# Side-chain swaps in a minibinder against polyketide cyclase WhiE II

The target is polyketide cyclase WhiE II from Pseudonocardia.

Target sequence: MSTDSTAGVPALPAERPAEPVTVVRTDDVSPLPGRGADLRIVLSPRSGGAQEGLLVIATIRPGESVTEHYHPYSEERVTVLGGAMELTVGEHRHEIGPDSSFVIPRGMRHRMTCLGDAPVRAVLTMSPLAPRPEWGHVDTEIT

Starting binder: MEVKLSDDNKVFYDEENKILGVVLDGEEYSFKPDGDEFSKETRLELKNLFKHLIIAYVTDFDEKFEEIAEKIRKIFRQ

Computed backbone of the complex, before any changes:
């Protein structure tokens, strides 16, 4: 039996053989129902086969908000691609323009509102996936 | 606007009449988020349950889907 001088070093995870990927067009995904912004879960286990998190494309038009909520089990990462957003976290307010990114720690209530006359366009990701639906999202206001 | 979860199940929002609703096994359950048919606490509970149906669907939690559906039905039977 030969001794391996790399004992104790974790092995590199295995390479995945090449295979086709599923491409999801945002326009083919229905927006989530309800008063607020246009939010589309474009990547999930069911759409695009994402197993490690969700990806949402958001369009927040003038006069619209993503109402206050939090994610009990997931961290959320946001990149603003267009427009100007007001992020509200408790007493803290942030005005965020295009080409800017931020993190919402799990469990932290937040509200996102369109500022001005141009729609906000943003990419939102949440990970890891909650092991139960009720741990994925909790709305804290009705409208 | 609506998210179809199957032939017999969906979550929808009627923008014109401001009605948020679900169809479960062909039966509709709906309310006005800014209305007074239910208390504010119950309306928030329903808003969450409707969203949890969508989450259960997109993450393939079939058992939780039926559990959530039954909670919705019970609220409307009160």
């Amino acid at each position: 039996m030969s001794t391996d001088s790399t004992a104790g070093v974790p092995a590199l995870p295995a390479e995945r053989p090449a295979e086709p990927v599923t491409v999801v067009r945002t326009d083919d995904v229905s927006p989530l129902p309800g008063r607020g912004a246009d939010l589309r879960i474009v990547l999930s286990p069911r759409s695009g086969g994402a197993q490690e998190g969700l990806l949402v494309i958001a369009t927040i038009r003038p006069g619209e908000s993503v109402t206050e909520h939090y994610h009990p089990y997931s961290e959320e990462r946001v990149t603003v691609l267009g427009g100007a957003m007001e992020l509200t976290v408790g007493e803290h307010r942030h005005e965020i323009g295009p080409d800017s990114s931020f993190v919402i720690p799990r469990g932290m209530r937040h509200r996102m509102t369109c500022l001005g006359d141009a729609p906000v366009r943003a990419v939102l990701t949440m990970s890891p996936l909650a092991p139960r639906p009720e741990w994925g999202h909790v709305d804290t206001e009705i409208t | 606007m609506e998210v179809k979860l199957s032939d017999d199940n969906k979550v929808f929002y009627d923008e014109e009449n401001k009605i948020l609703g679900v169809v479960l096994d062909g039966e509709e359950y709906s309310f006005k988020p800014d209305g007074d048919e239910f208390s504010k606490e119950t309306r928030l509970e329903l808003k969450n349950l409707f969203k949890h149906l969508i989450i259960a669907y997109v993450t393939d939690f079939d058992e939780k889907f039926e559990e959530i559906a039954e909670k919705i039905r019970k609220i409307f039977r009160q």

All structures here are computed, and the effect of each swap is inferred from those predictions rather than measured.

## Helix 1 and the loop after it

The first mutant changes the binder's K to R at position 40, I to L at 55 and T to E at 59, which is predicted to weaken binding sharply. In the starting design, these helix 1 residues rest against the target's I142, P133/G136 and P45, respectively. The mutant has no reliable docked structure, so the blame cannot be divided. The starting design remains the best design so far.

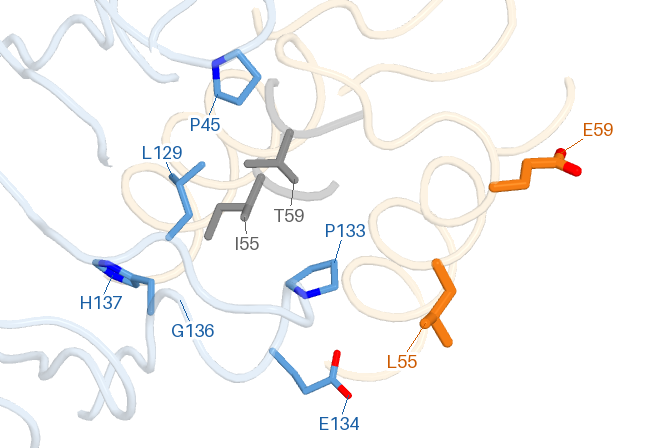
I to L at 55 and T to E at 59, overlaid on the earlier pose near the target's P133, G136 and P45, with old side chains gray, new ones orange and target residues blue. In every panel, a dashed line is a polar contact in that particular model; the description keeps to bonds found in a majority of the models.

Combining K to Y at position 47, T to F at 59 and D to G at 60 is computed to be very unfavorable. The binder's K47 hydrogen bonds to the target's T67 and the backbone of E141 and I142, while its D60 forms a salt bridge with the target's R46. Losing both charged groups could explain the uncertain docking, though the bulky F59 may contribute. None is kept.

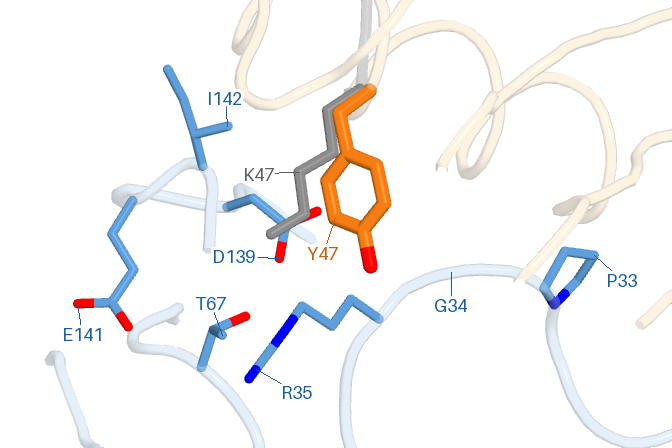
K to Y at 47, overlaid on the earlier pose beside the target's T67, E141 and I142.

F to K at position 61, on its own, is predicted to weaken binding greatly. This binder loop residue lies against the target's P131, R132 and P133, and aromatic rings suit proline surfaces. In this background, trading the ring for a positive charge near R132 may be costly, but the model cannot place the mutant with confidence. F61 stays for now.

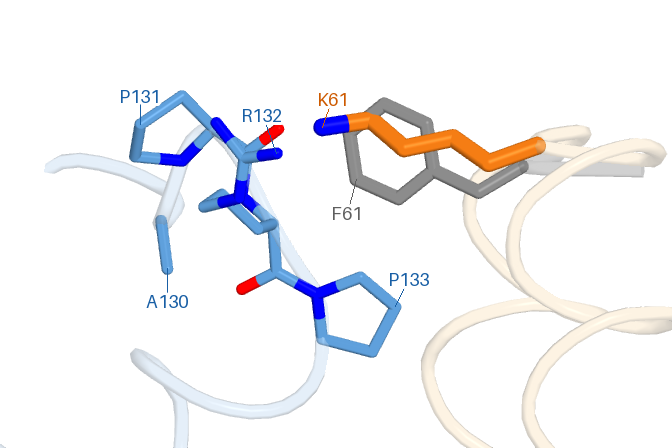
F to K at 61, overlaid on the earlier pose near the target's P131, R132 and P133.

## Helix 1 against the target's C-terminal stretch

H to D at position 52 is computed to be strongly unfavorable and is set aside. The binder's H52 touches the target's P133 and E134 and hydrogen bonds to the backbone of H137. Aspartate is shorter and brings a negative charge toward E134, which may matter in this setting, though no dependable pose emerges to confirm it.

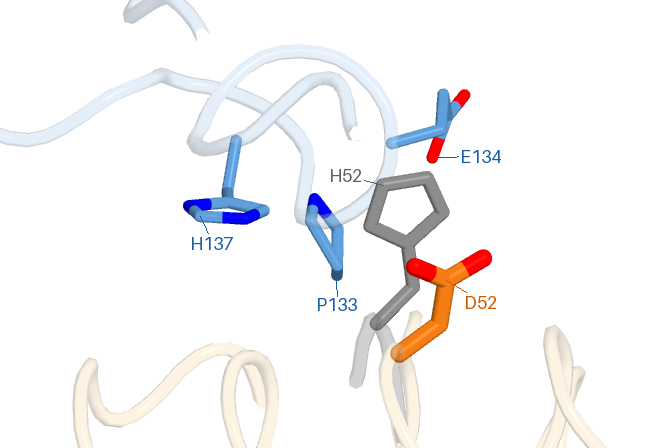
H to D at 52, with the target's P133, E134 and H137.

With I to V at position 55, binding is predicted to weaken considerably. The binder's I55 covers the target's P133 and G136 in a short helix. Valine is just one carbon smaller, yet the docking becomes uncertain, suggesting that this spot needs isoleucine's reach. The swap is dropped.

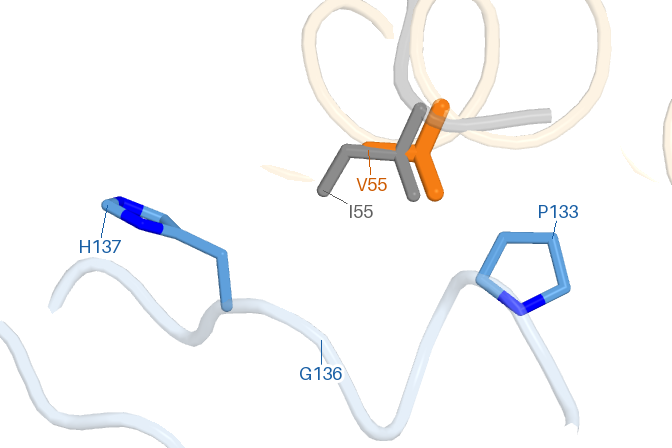
I to V at 55, overlaid on the earlier pose near the target's P133 and G136.

Swapping L to P at position 44 is computed to be highly unfavorable. The binder's L44 lies along the target's D139, T140, E141 and I142. Proline offers less surface and cannot donate the backbone hydrogen bond a helix needs, so both packing and helix shape probably suffer. No convincing complex results, and L44 stays.

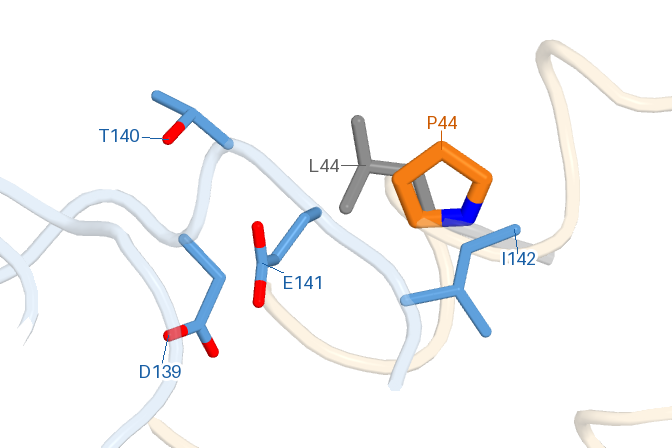
L to P at 44, overlaid on the earlier pose along the target's D139 to I142.

The next mutant carries L to I at position 44, A to G at 56 and F to M at 61, and is predicted to weaken binding substantially. It reshapes the side chain facing the target's D139 to I142, and removes a methyl group and an aromatic ring from beside the target's P133. Glycine may also loosen the helix. Without a trustworthy pose, no single cause stands out, and all three are discarded.

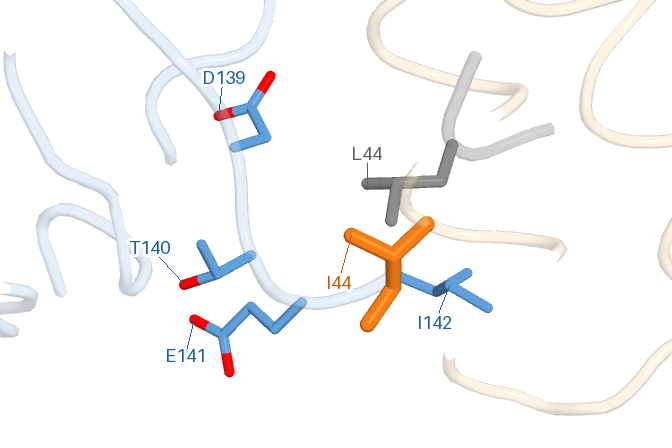
L to I at 44, with the target's D139 to I142.

## Both ends of helix 1

T to S at position 59 is computed to be very unfavorable, so it is not adopted here. The binder's T59 sits against the target's P45, whereas serine, lacking the methyl group, only grazes P45 and L129. The binder's V58 gains a backbone hydrogen bond to the target's S44. However, the binder loses E2's hydrogen bond to the target's S30, L20's contact with P33 and K64's salt bridge to E134. These scattered losses suggest a small shift of the whole binder.

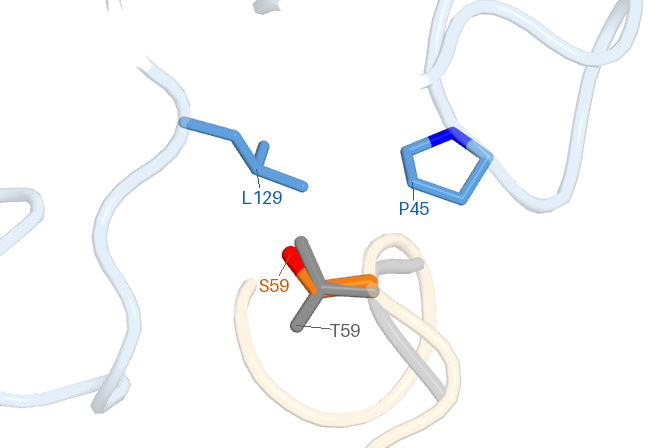
T to S at 59, with the target's P45 and L129.

L to V at position 44 is predicted to weaken binding markedly, and is dropped. Valine is shorter and less comfortable in a helix, and the model finds no clear binding mode. Together with the proline result, this suggests that leucine's length and helical preference suit the target's D139 to I142 stretch.

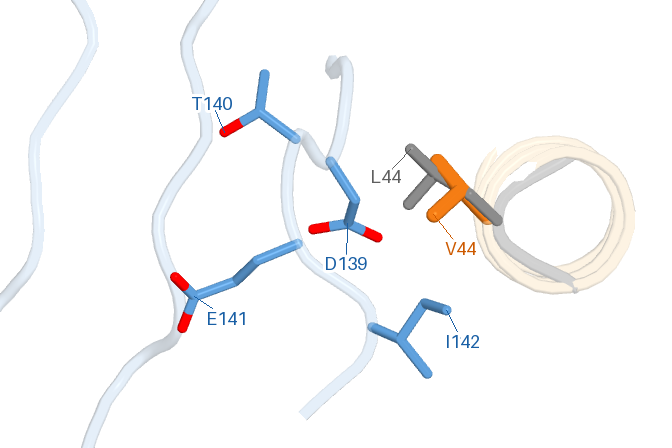
L to V at 44, overlaid on the earlier pose along the target's D139 to I142.

Together, K to R at position 40, V to S at 58 and F to K at 61 are computed to be strongly unfavorable. The binder's V58 touches the target's S44 and pairs backbone to backbone with R46. Serine could keep that bond but offers less nonpolar surface. Since the swap at 61 already upsets docking in this background, the uncertain pose says little about the other two. The starting design is still the best design so far.

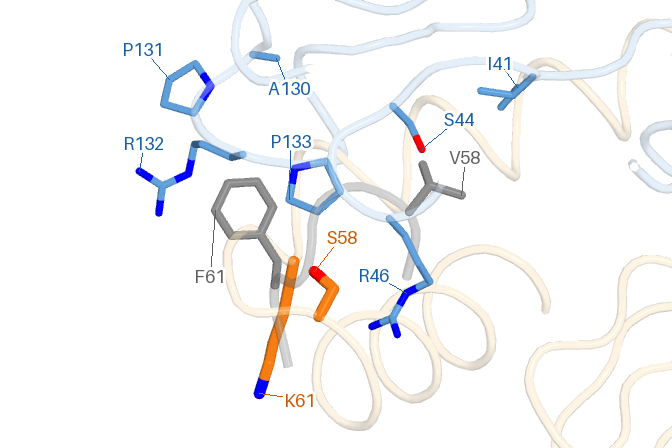
V to S at 58 and F to K at 61, overlaid on the earlier pose near the target's S44, R46 and P131 to P133.

## The middle of helix 1 and the loop side

K to S at position 51 is predicted to strengthen binding greatly. The binder's K51 lies against the target's H137 and forms a salt bridge with D139, while serine hydrogen bonds to D139 instead. The binder's K47 gains a hydrogen bond to the backbone of the target's G34, and its Y13 loses contact with that residue. A small polar side chain may let the helix settle better than a long, flexible lysine does, even at the cost of a salt bridge. This mutant becomes the best design so far.

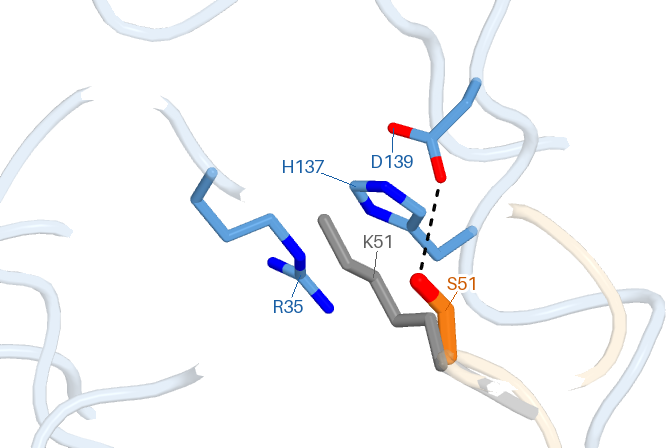
K to S at 51, with the target's R35, H137 and D139.

On top of S51, a mutant adds H to D at position 52, T to S at 59 and F to K at 61, and is computed to be favorable. The binder's D52 still touches the target's P133 and E134 but lacks the hydrogen bond to H137. S59 only brushes the target's P45 and L129, and K61 keeps contact with P131 but not P133.

Elsewhere, the binder's S51 switches its hydrogen bond from the target's D139 to R35, V58 reaches the target's I41, D60 meets P45, and I55 leaves G136 and H137. Each of these swaps is very unfavorable alone in the starting design, so their effect appears to depend on S51, on one another, or both. None can be credited individually, and all three carry forward in the new best design so far.

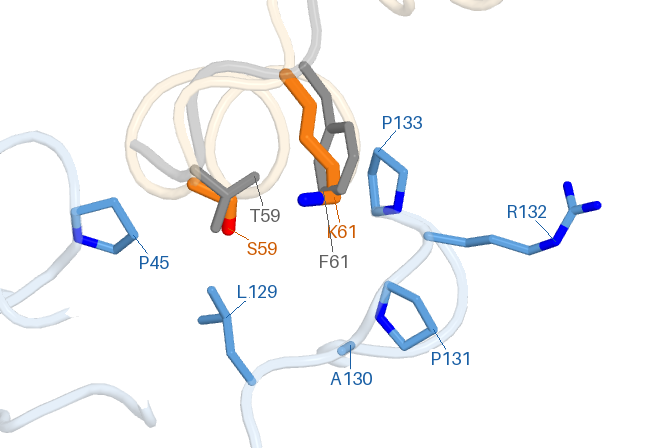
F to K at 61 and T to S at 59, with the target's P131 to P133, P45 and L129.

## The strands and the two helices

V to Y at position 11, K to N at 47 and S to V at 59 are jointly predicted to weaken binding severely. The binder's V11, in strand 2, touches the target's P33, where tyrosine may be too bulky. Asparagine is probably too short for K47's hydrogen bonds, and valine replaces the hydroxyl at 59 with nonpolar bulk. The complex is too uncertain to separate these effects, and none is kept.

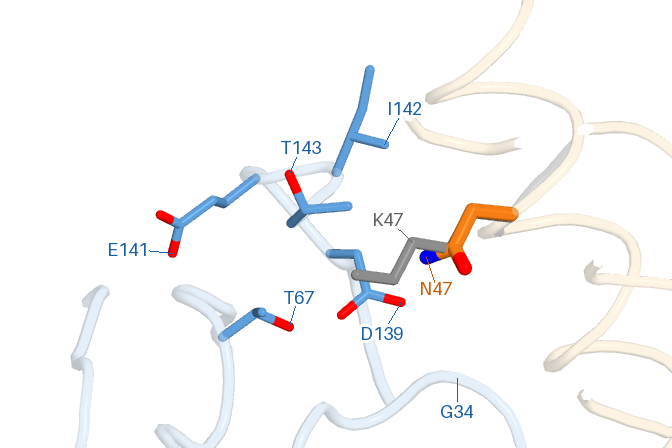
K to N at 47, overlaid on the earlier pose near the target's G34, T67, E141 and I142.

A mutant with L to I at position 44, K to V at 47 and K to R at 61 is computed to be highly unfavorable. Isoleucine alters the fit along the target's D139 to I142, and arginine keeps the charge beside P131. Valine's side chain cannot hydrogen bond at all, making it a likely suspect, though an unproven one. Docking is unresolved, and the best design so far stands.

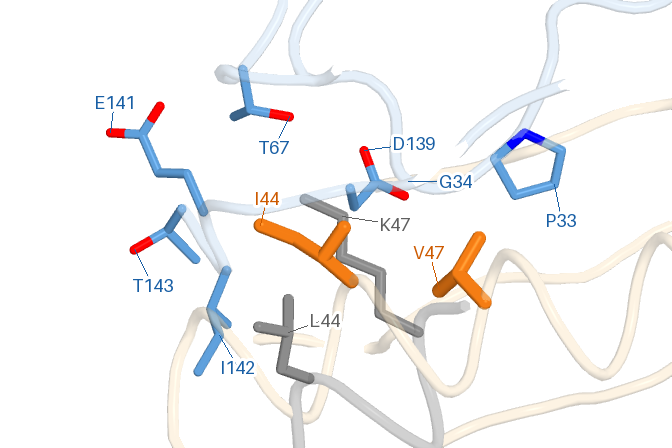
K to V at 47 and L to I at 44, overlaid on the earlier pose near the target's T67 and D139 to I142.

Changing M to E at position 1, E to D at 2 and K to H at 40 is predicted to weaken binding a great deal. The binder's M1 lies on the target's P31 and P33, a nonpolar surface poorly suited to glutamate. E2 bonds to the target's S30 through its backbone, which aspartate could also do, and histidine has less reach toward I142. No reliable pose singles out a cause, and the set is dropped.

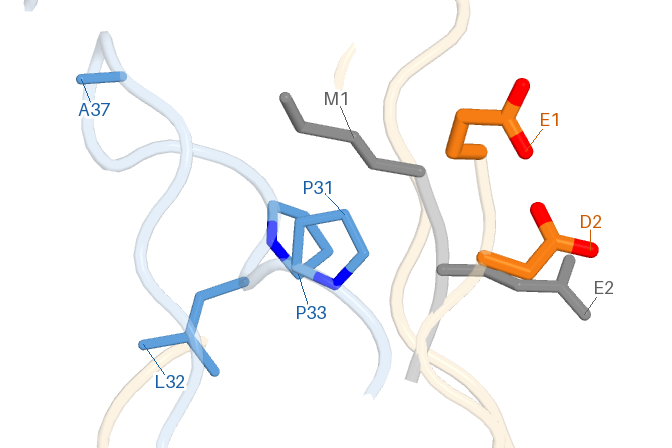
M to E at 1 and E to D at 2, overlaid on the earlier pose near the target's P31, L32 and P33.

I to L at position 68, in helix 2, is computed to be very unfavorable and is not kept. Both side chains make only glancing contact with the target's P133, so the local contacts do not explain the result. The binder's K47 loses its hydrogen bond to the target's G34, and its D60 loses packing against P45 and R46, perhaps because the binder's helices shift.

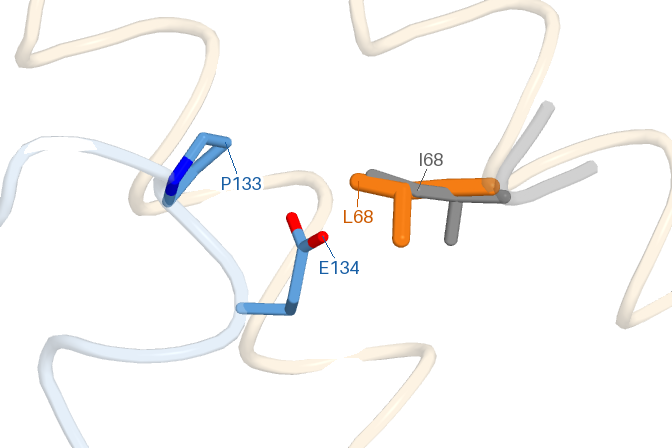
I to L at 68, with the target's P133 and E134.

K to L at position 47 is predicted to weaken binding sharply, and lysine stays. The binder's K47 hydrogen bonds to the target's T67 and the backbone of G34, E141 and I142. Leucine offers nonpolar surface but no amino group, and the model no longer settles on a pose. This lone swap supports the idea that lysine's tip ties separate target loops together.

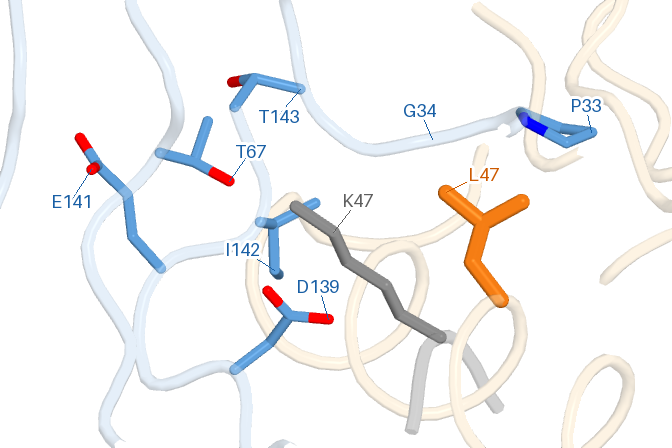
K to L at 47, overlaid on the earlier pose near the target's G34, T67, E141 and I142.

## The whole interface

The best design overall carries K to S at position 51, H to D at 52, T to S at 59 and F to K at 61. It is predicted to bind much more strongly than the starting design, with a confidently modelled interface.

Final binder: MEVKLSDDNKVFYDEENKILGVVLDGEEYSFKPDGDEFSKETRLELKNLFSDLIIAYVSDKDEKFEEIAEKIRKIFRQ

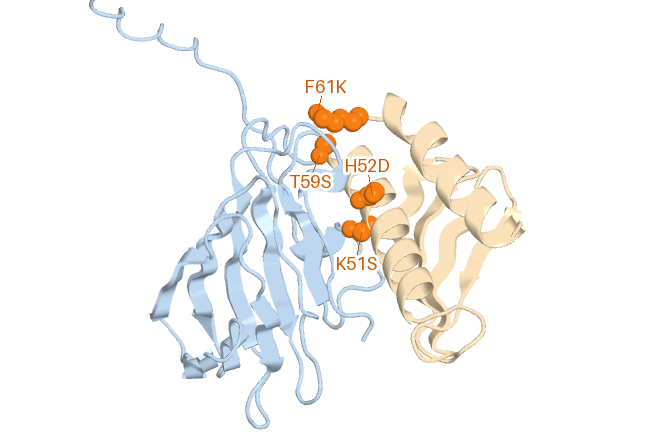
The final complex, with the target pale blue, the binder pale orange and the side chains that differ from the start as orange spheres.

The predictions favor a binder helix with lysine at 47 to hydrogen bond across the target's loops, leucine at 44 along the target's D139 to I142, and isoleucine at 55 against its P133. At 51, they prefer a small polar serine to lysine. D52, S59 and K61 are favored as a group alongside S51, but not singly in the starting design.

The modelled interface also uses the binder's M1, V3, V11, Y13 and L20 to cover the target's P33, and its N48 to bond to the backbone of D139. The binder's Y57 and V58 form backbone hydrogen bonds with the target's R46, while D60 and D62 answer its charge. None of these positions is tested alone.

The predictions argue against proline or valine at 44, a nonpolar residue at 47 and a shorter side chain at 55. They also warn against assuming a mild swap is safe, since even leucine for isoleucine at 68, on the edge of the interface, is computed to be very costly.